Changing a minibinder against 7,8-dihydroneopterin aldolase, step by step

The most distinctive residue of this site is an arginine. It is the only contacted residue that sits on a helix of the target, and its positive charge is something a binder has to answer or avoid. The rest of the site comes from strands and loops, and mixes charged side chains with aromatic and greasy ones. The target is 7,8-dihydroneopterin aldolase from a Vulcanimicrobiota bacterium, an enzyme of folate synthesis; the sequence used may be one domain of it. The binder is a minibinder of 68 residues. Every structure and every effect on binding described here was computed, read from how a structure prediction model scored the interface, and none was measured. Whether any of these designs really binds is unknown.

Target sequence: MDRITLRGVRAYGRHGYAAAERERRQVFAIDLSAEIDLRGAASSDDLSQTMDYASLHARLVHVVASTSYALLERLAADLLDAVFDDRRVVSAELTLSKPGILDGATPSVTLERFNPRYEAP
Starting binder sequence: MSVIEQIYNKYISQYLAGEIDAQEAYRLFKAGSLEAMSKASPEEAERMLSEFYEFAGEMGRVVREAEQ

The arginine is Arg39 of the target. The starting binder meets the site with two helices. Helix 2 contributes Gln23, Tyr26, Lys30 and Leu34, and helix 3 contributes a longer row of residues running from Glu46 to Arg64. Each step below changed one or two binder residues in the best design so far, called the parent.

Step 1. The mutation was glutamate 46 to glutamine, on helix 3 of the binder. Glu46 had formed a salt bridge with the target's Arg39. With glutamine there, the binder was predicted to end up binding about as well as before, and the parent stayed as it was. Gln46 hydrogen-bonded to Arg39 through both its side chain and its backbone, while the binder's Val63 lost its packing on the target's Pro116. The new hydrogen bonds probably made up for the lost charge pairing.

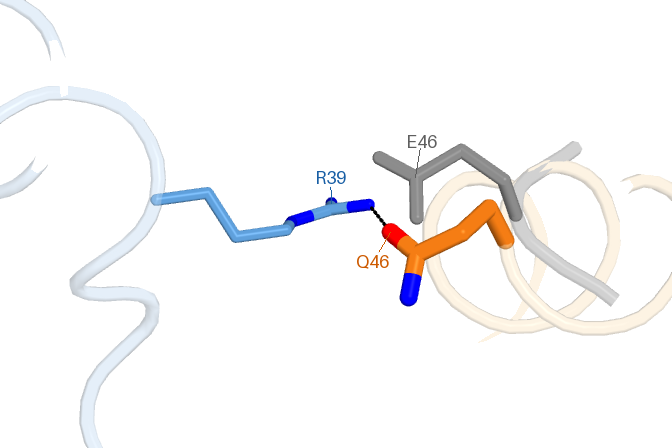
Glutamate 46 to glutamine beside the target's Arg39, with the old side chain in gray, the new one in orange and the target's residue in blue. Each close-up shows one of several predicted models, with close polar atoms joined by dashes; the discussion ignores those that don't recur across predictions.

Step 2. Two mutations came together: lysine 30 to phenylalanine on helix 2 and glycine 57 to valine on helix 3. Lys30 had packed against the target's Met1 and Glu35 and paired its charge with Glu35, although the target's Arg3, also positive, lay close by. Gly57 had made only slight contact with the target's Tyr118 and Ala120. After this pair, the binder was predicted to hold on to the target far more loosely than the parent, which was kept. The model could not place either new residue reliably, so there are no new contacts to read. Phenylalanine cannot pair with Glu35's charge, which may have mattered, but the two mutations were never separated.

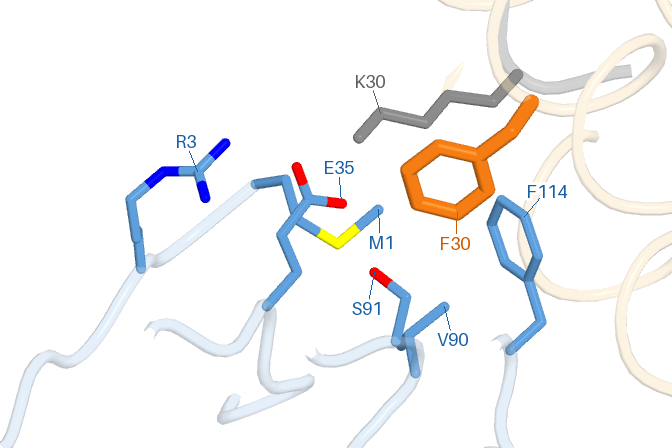
Lysine 30 to phenylalanine, with the target's Met1, Arg3, Glu35, Val90, Ser91 and Phe114.

Step 3. The mutation was tyrosine 53 to tryptophan, on helix 3. Tyr53 had packed against Asp37, Arg39 and Val90 of the target. In this prediction, tryptophan rendered the binder less sticky toward the target, and the parent was kept. Trp53 touched more of the target, reaching Met1, Ile36, Asp37, Val90 and Tyr118, but it no longer packed on Arg39, and the binder's Glu46 lost its salt bridge to that same arginine. Elsewhere, Gln23 exchanged packing on the target's Phe114 for Glu112, and Val63 gained packing on Phe114. The larger ring system probably disturbed the contacts around Arg39.

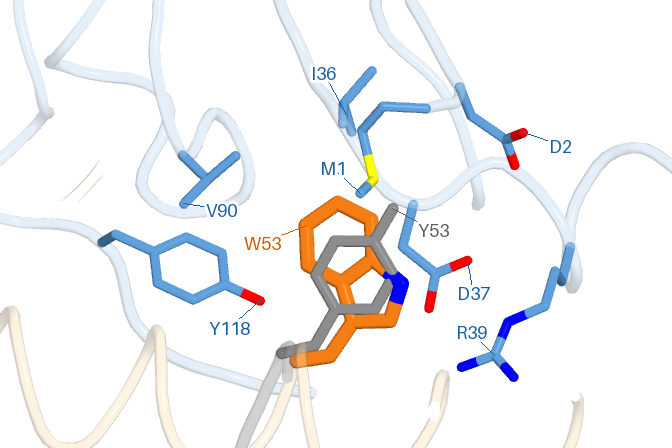
Tyrosine 53 to tryptophan, with the target's Met1, Asp2, Ile36, Asp37, Arg39, Val90 and Tyr118.

Step 4. The mutation was glycine 32 to alanine, on helix 2. Gly32 had made no steady contact with the target. With alanine there, the binder was expected to end up binding about as well as before, so the parent did not change. Ala32 made no steady contact either, and a small change away from the target probably had little to act on.

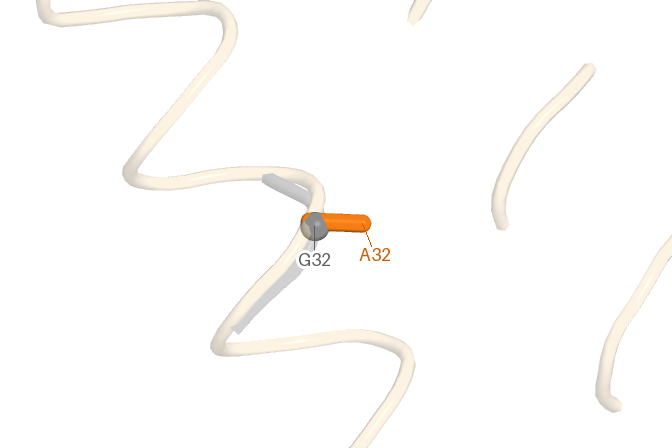
Glycine 32 to alanine, with no target residue close enough to be drawn.

Step 5. Two mutations on helix 3 were made at once: leucine 49 to asparagine and tyrosine 53 to arginine. Leu49 had packed on the target's Met1 and Arg39, and Tyr53 on Asp37, Arg39 and Val90. After the double change, the binder was predicted to hold on to the target much more loosely than the parent, which was carried on unchanged. Neither new side chain received a trustworthy position. A positive charge brought near the target's Arg39 is one likely cost, but the pair cannot be split to show which mutation did the harm.

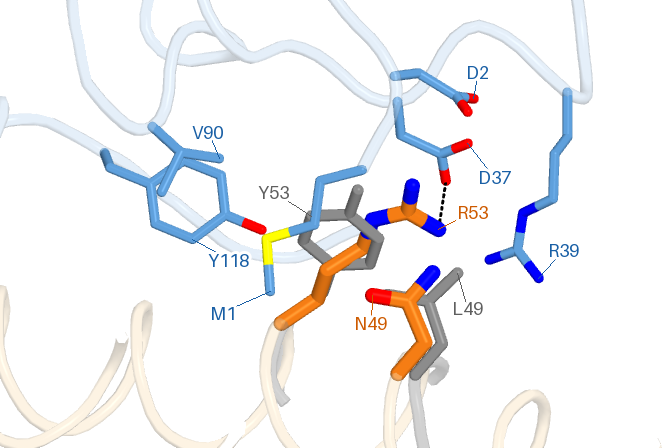
Leucine 49 to asparagine and tyrosine 53 to arginine, with the target's Met1, Asp2, Asp37, Arg39, Val90 and Tyr118.

Step 6. Two mutations on helix 3 were combined: glutamate 44 to alanine and glutamate 54 to glutamine. Glu44 had no steady contact with the target, and Glu54 only grazed Ala120. In this prediction, the pair rendered the binder stickier toward the target, and the design carrying both became the new parent. Yet the contacts were unchanged: Ala44 still touched nothing steadily, and Gln54 still only grazed Ala120. The contacts do not explain the gain, and it belongs to the pair rather than to either mutation.

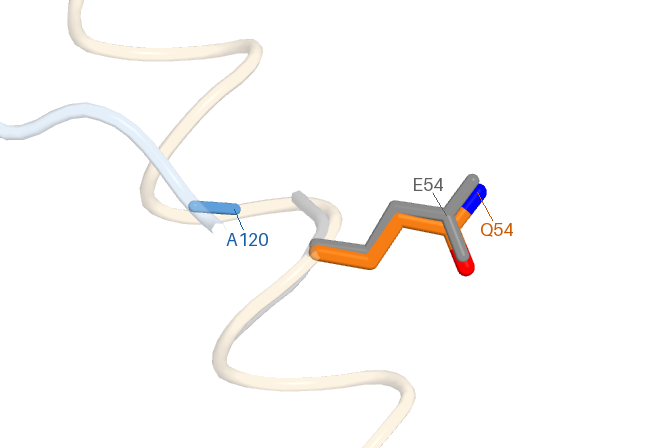
Glutamate 54 to glutamine, with the target's Ala120.

Step 7. The mutations were glutamine 23 to methionine on helix 2 and phenylalanine 52 to tyrosine on helix 3. Gln23 had packed on the target's Arg113 and Phe114, and its side chain had hydrogen-bonded to the backbone of Phe114. Phe52 had packed on Met1. With both changes, the binder was predicted to end up binding worse, and the parent stayed. Met23 packed on Glu112, Arg113 and Phe114; Tyr52 kept Met1 and added a hydrogen bond to Glu35; and the binder's Arg27 formed a salt bridge with the target's Glu112. Methionine could not replace the lost hydrogen bond, a possible cost, but the pair leaves the cause open.

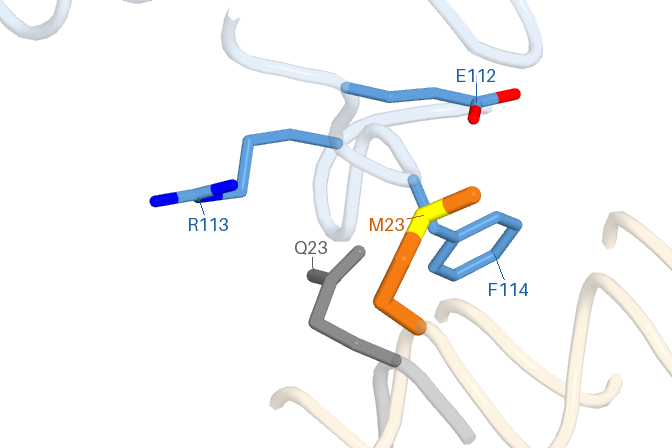
Glutamine 23 to methionine, with the target's Glu112, Arg113 and Phe114.

Step 8. Two mutations on helix 2 came together: tyrosine 26 to leucine and leucine 34 to tyrosine. Tyr26 had hydrogen-bonded to the target's Glu35 and packed on Val90, Ser91 and Phe114, while Leu34 had packed on Met1. After these changes, the binder was predicted to hold on to the target far more loosely than the parent, which remained in place. Leu26 kept only Phe114, and Tyr34 still packed on Met1. The binder's Lys30 and Leu49 lost their packing on Met1, and Met59 lost Phe114, though the backbone of Tyr53 gained a hydrogen bond to the target's Tyr118. Leucine has no hydroxyl to bond with Glu35, a likely part of the loss, but the mutations were not tested apart.

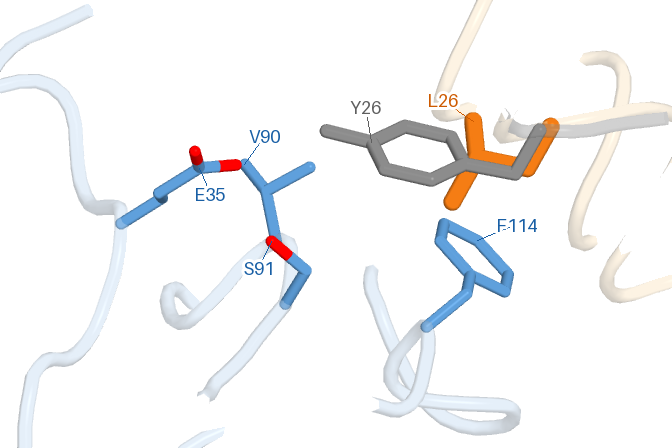
Tyrosine 26 to leucine, with the target's Glu35, Val90, Ser91 and Phe114.

Step 9. The mutation was glycine 60 to isoleucine, on helix 3. Gly60 had made only slight contact with the target's Phe114 and Pro116. In this prediction, isoleucine rendered the binder less sticky toward the target, and the parent was kept. Ile60 itself packed on Phe114, Pro116 and Tyr118. Other binder residues gained as well: Ala22 packed on Phe114, the backbone of Tyr53 hydrogen-bonded to Tyr118, and the side chain of Gln54 bonded to the backbone of Pro121. Against that, Tyr53 lost Arg39, Ala56 lost Tyr118 and Met59 lost Phe114. The bulky side chain probably upset its neighbors' packing.

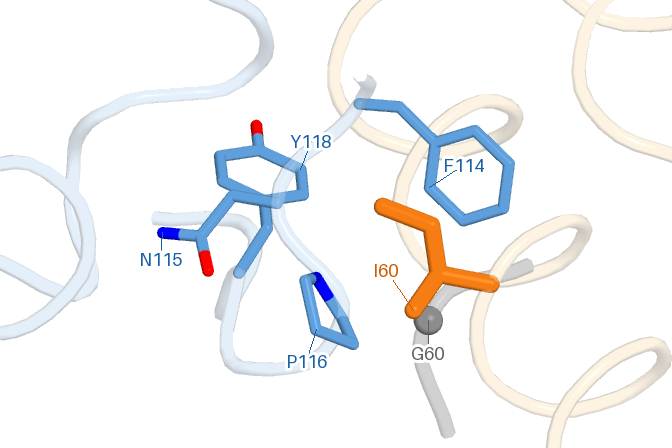
Glycine 60 to isoleucine, with the target's Phe114, Asn115, Pro116 and Tyr118.

Step 10. The mutation was alanine 56 to glutamine, on helix 3. Ala56 had packed on the target's Tyr118. With glutamine there, the binder was predicted to end up binding far worse, and the parent was retained. Gln56 kept Tyr118 and added Val90, but the binder's Tyr26 lost its packing on Val90, Met59 lost Phe114, and the backbone of Glu46 lost a hydrogen bond to Arg39. The longer side chain probably displaced better contacts than it made.

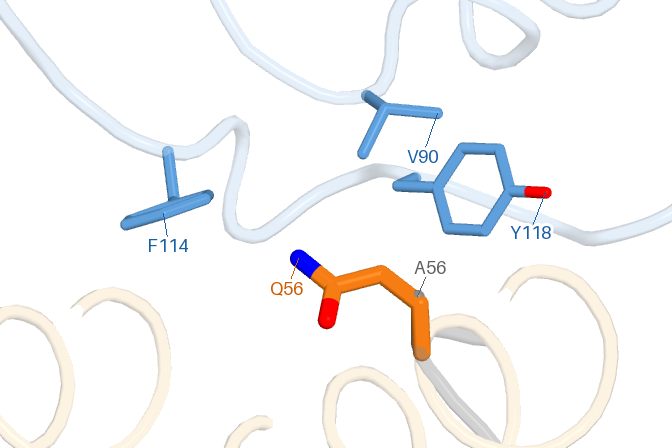
Alanine 56 to glutamine, with the target's Val90, Phe114 and Tyr118.

Step 11. The mutation was glutamate 46 to tyrosine, on helix 3. In the parent, Glu46 held the target's Arg39 with a salt bridge from its side chain and a hydrogen bond from its backbone. After the change, the binder was predicted to hold on to the target more loosely than the parent, which stayed in use. Tyr46 kept the backbone hydrogen bond and packed on Arg39, but the salt bridge was gone. Packing alone probably did not replace a polar partner for the arginine, whereas glutamine in step 1 had supplied one.

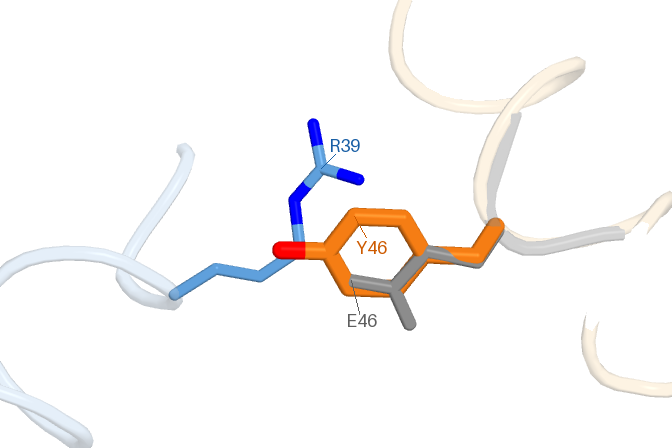
Glutamate 46 to tyrosine, with the target's Arg39.

Step 12. The mutation was leucine 49 to phenylalanine, on helix 3. Leu49 had packed on the target's Met1 and Arg39. In this prediction, phenylalanine rendered the binder far less sticky toward the target, and the parent was left alone. Phe49 packed on Met1 only. The binder's Lys30 also lost Met1, and the backbone of Glu46 lost its hydrogen bond to Arg39. The larger ring probably fit less well than leucine between these contacts.

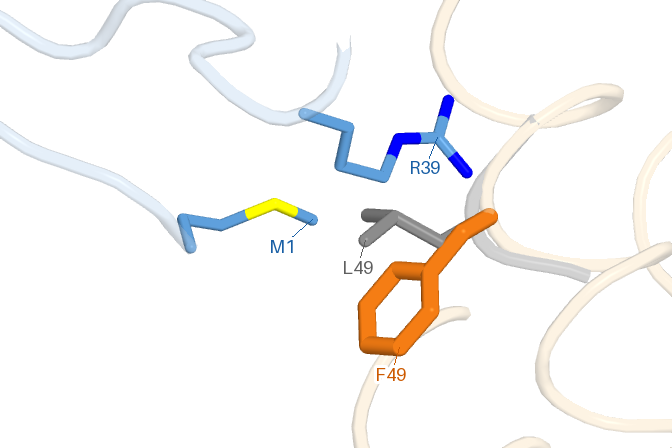
Leucine 49 to phenylalanine, with the target's Met1 and Arg39.

Step 13. The mutations were glutamine 23 to isoleucine on helix 2 and phenylalanine 52 to glutamine on helix 3. As in step 7, Gln23 had packed on Arg113 and Phe114 of the target and hydrogen-bonded to the backbone of Phe114, and Phe52 had packed on Met1. With both changes, the binder was expected to end up binding about as well as before, so the parent stayed. Ile23 packed on Glu112, Arg113 and Phe114, and Gln52 kept Met1. The binder's Ala22 gained Phe114, Tyr26 gained Glu35, and Arg27 gained a salt bridge with Glu112, while Glu46's backbone lost its bond to Arg39. These gains may have offset the losses; in any case, losing Gln23's hydrogen bond does not by itself settle the outcome.

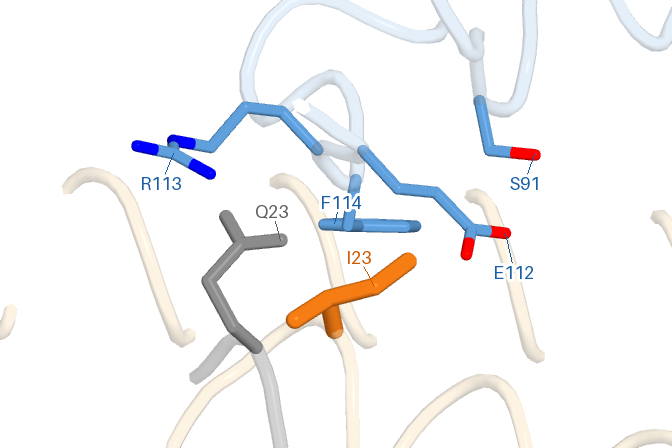
Glutamine 23 to isoleucine, with the target's Ser91, Glu112, Arg113 and Phe114.

Step 14. The mutation was glycine 60 to alanine, on helix 3. Gly60 had made only slight contact with Phe114 and Pro116 of the target. After the change, the binder was predicted to hold on to the target more tightly than the parent did, and it became the new parent. Ala60 packed on Phe114, Pro116 and Tyr118, and the backbone of the binder's Tyr53 hydrogen-bonded to Tyr118, while Gln23 lost its packing on Phe114. Isoleucine had reached the same three residues in step 9, so the likely advantage of alanine is its small size, which left the neighboring contacts on helix 3 in place.

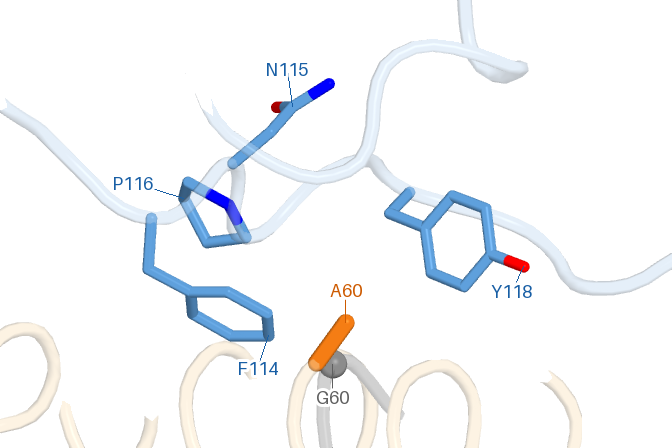
Glycine 60 to alanine, with the target's Phe114, Asn115, Pro116 and Tyr118.

Step 15. The mutation was glutamine 23 to asparagine, on helix 2. In the current parent, Gln23 packed on the target's Arg113 and hydrogen-bonded through its side chain to the backbone of Phe114. In this prediction, asparagine rendered the binder stickier toward the target, and this design became the parent. Asn23 made the same two contacts. It carries the same amide group on a shorter side chain, but the contacts do not show why that should be better.

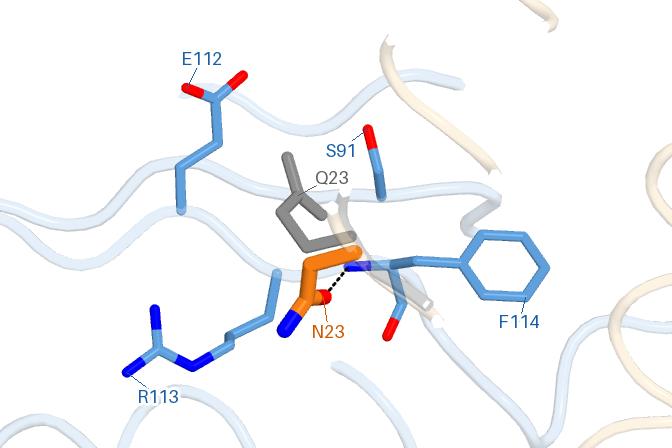
Glutamine 23 to asparagine, with the target's Ser91, Glu112, Arg113 and Phe114.

Step 16. Two mutations on helix 3 were paired: serine 50 to glutamine and alanine 60 to tyrosine. Ser50 had hydrogen-bonded to the target's Arg39, and Ala60 had packed on Phe114, Pro116 and Tyr118. With both in place, the binder was predicted to end up binding far worse, and the parent was kept. The model settled on no dependable position for either residue. Tyrosine is much bulkier than alanine, a likely problem at position 60, but the share owed to Gln50 is unknown.

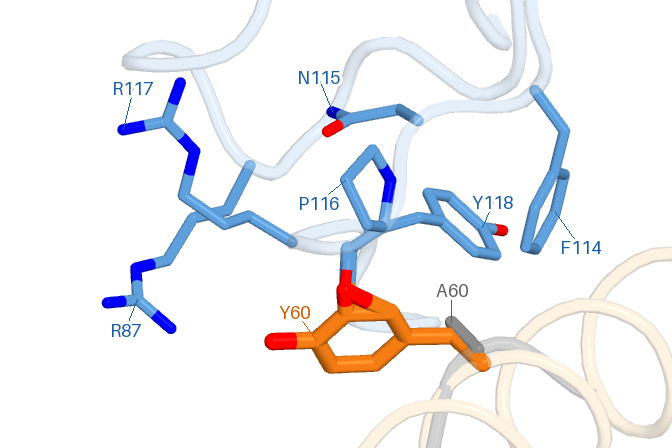
Alanine 60 to tyrosine, with the target's Arg87, Phe114, Asn115, Pro116, Arg117 and Tyr118.

Step 17. The mutation was again leucine 49 to phenylalanine, now in a parent that carried Asn23 and Ala60. Leu49 still packed on Met1 and Arg39 of the target. After the change, the binder was predicted to hold on to the target more loosely than the parent, which was kept. Phe49 again packed only on Met1, and the backbone of Glu46 again lost its hydrogen bond to Arg39. As before, the bigger ring probably suited the place less well than leucine.

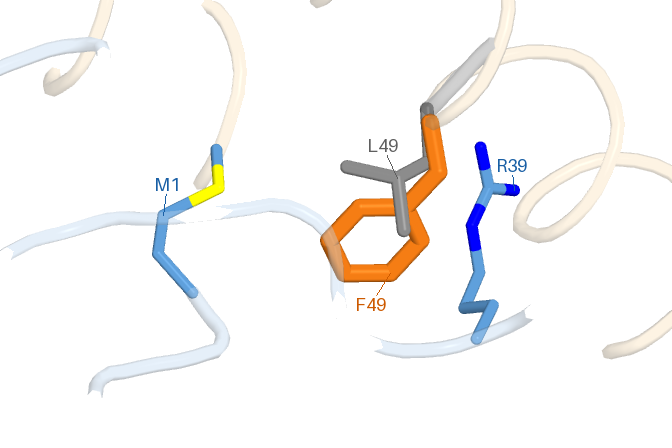
Leucine 49 to phenylalanine in the later parent, with the target's Met1 and Arg39.

Step 18. The mutation was tyrosine 53 to lysine, on helix 3. Tyr53 had packed on Asp37, Arg39 and Val90 of the target. In this prediction, lysine rendered the binder far less sticky toward the target, and the parent stood. Lys53 packed on Met1 and formed a salt bridge with Asp37, but its positive charge lay close to that of Arg39. The binder's Lys30 and Leu34 lost Met1, and Glu46's backbone lost its bond to Arg39. The clash of like charges probably outweighed the new salt bridge.

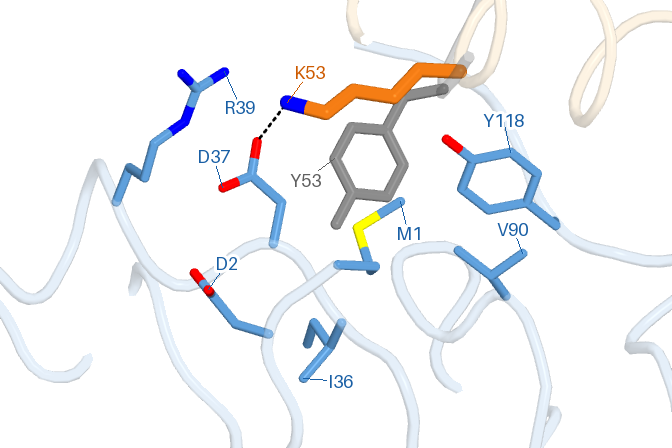
Tyrosine 53 to lysine, with the target's Met1, Asp2, Ile36, Asp37, Arg39, Val90 and Tyr118.

The best design overall was therefore the one from step 15. It differs from the start by four mutations: glutamine 23 to asparagine, glutamate 44 to alanine, glutamate 54 to glutamine and glycine 60 to alanine. It was predicted to bind far better than the starting design.

Final binder sequence: MSVIEQIYNKYISQYLAGEIDANEAYRLFKAGSLEAMSKASPEAAERMLSEFYQFAGEMARVVREAEQ

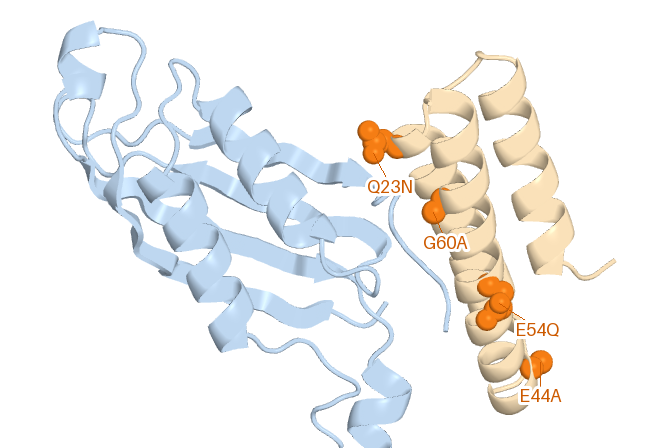
The whole final complex, with the target in pale blue, the binder in pale orange and the side chains that differ from the start as orange spheres.

What this target wants from a binder, as far as the predictions go, is first a good answer to Arg39. They favor a polar side chain at binder position 46, where glutamate and glutamine came out about even and tyrosine fell behind. Position 53 favors tyrosine: tryptophan was worse, lysine was far worse, and arginine was far worse in a pair. A positive charge facing Arg39 is best avoided there. Position 49 favors leucine, which packs on both Met1 and Arg39; phenylalanine lost ground in two different parents.

Around Phe114, Pro116 and Tyr118, the predictions favor small side chains on helix 3. Alanine at 60 beat glycine, while isoleucine was worse than glycine, and tyrosine failed badly alongside a second mutation. Alanine at 56 was far better than glutamine. At position 23, asparagine came out ahead of glutamine, with a hydrogen bond to the backbone of Phe114 in both cases; the greasy replacements were tested only in pairs, with mixed results.

Other positions call for more caution. Tyr26 and Lys30 both engage Glu35, and Ser50 bonds to Arg39, so keeping them is sensible, but each was changed only together with another residue. The gain from replacing Glu44 and Glu54 also belongs to a pair, and the contacts do not account for it. The broader lesson is that a new side chain can touch more of the target and still be predicted to bind worse, if its neighbors lose their own contacts.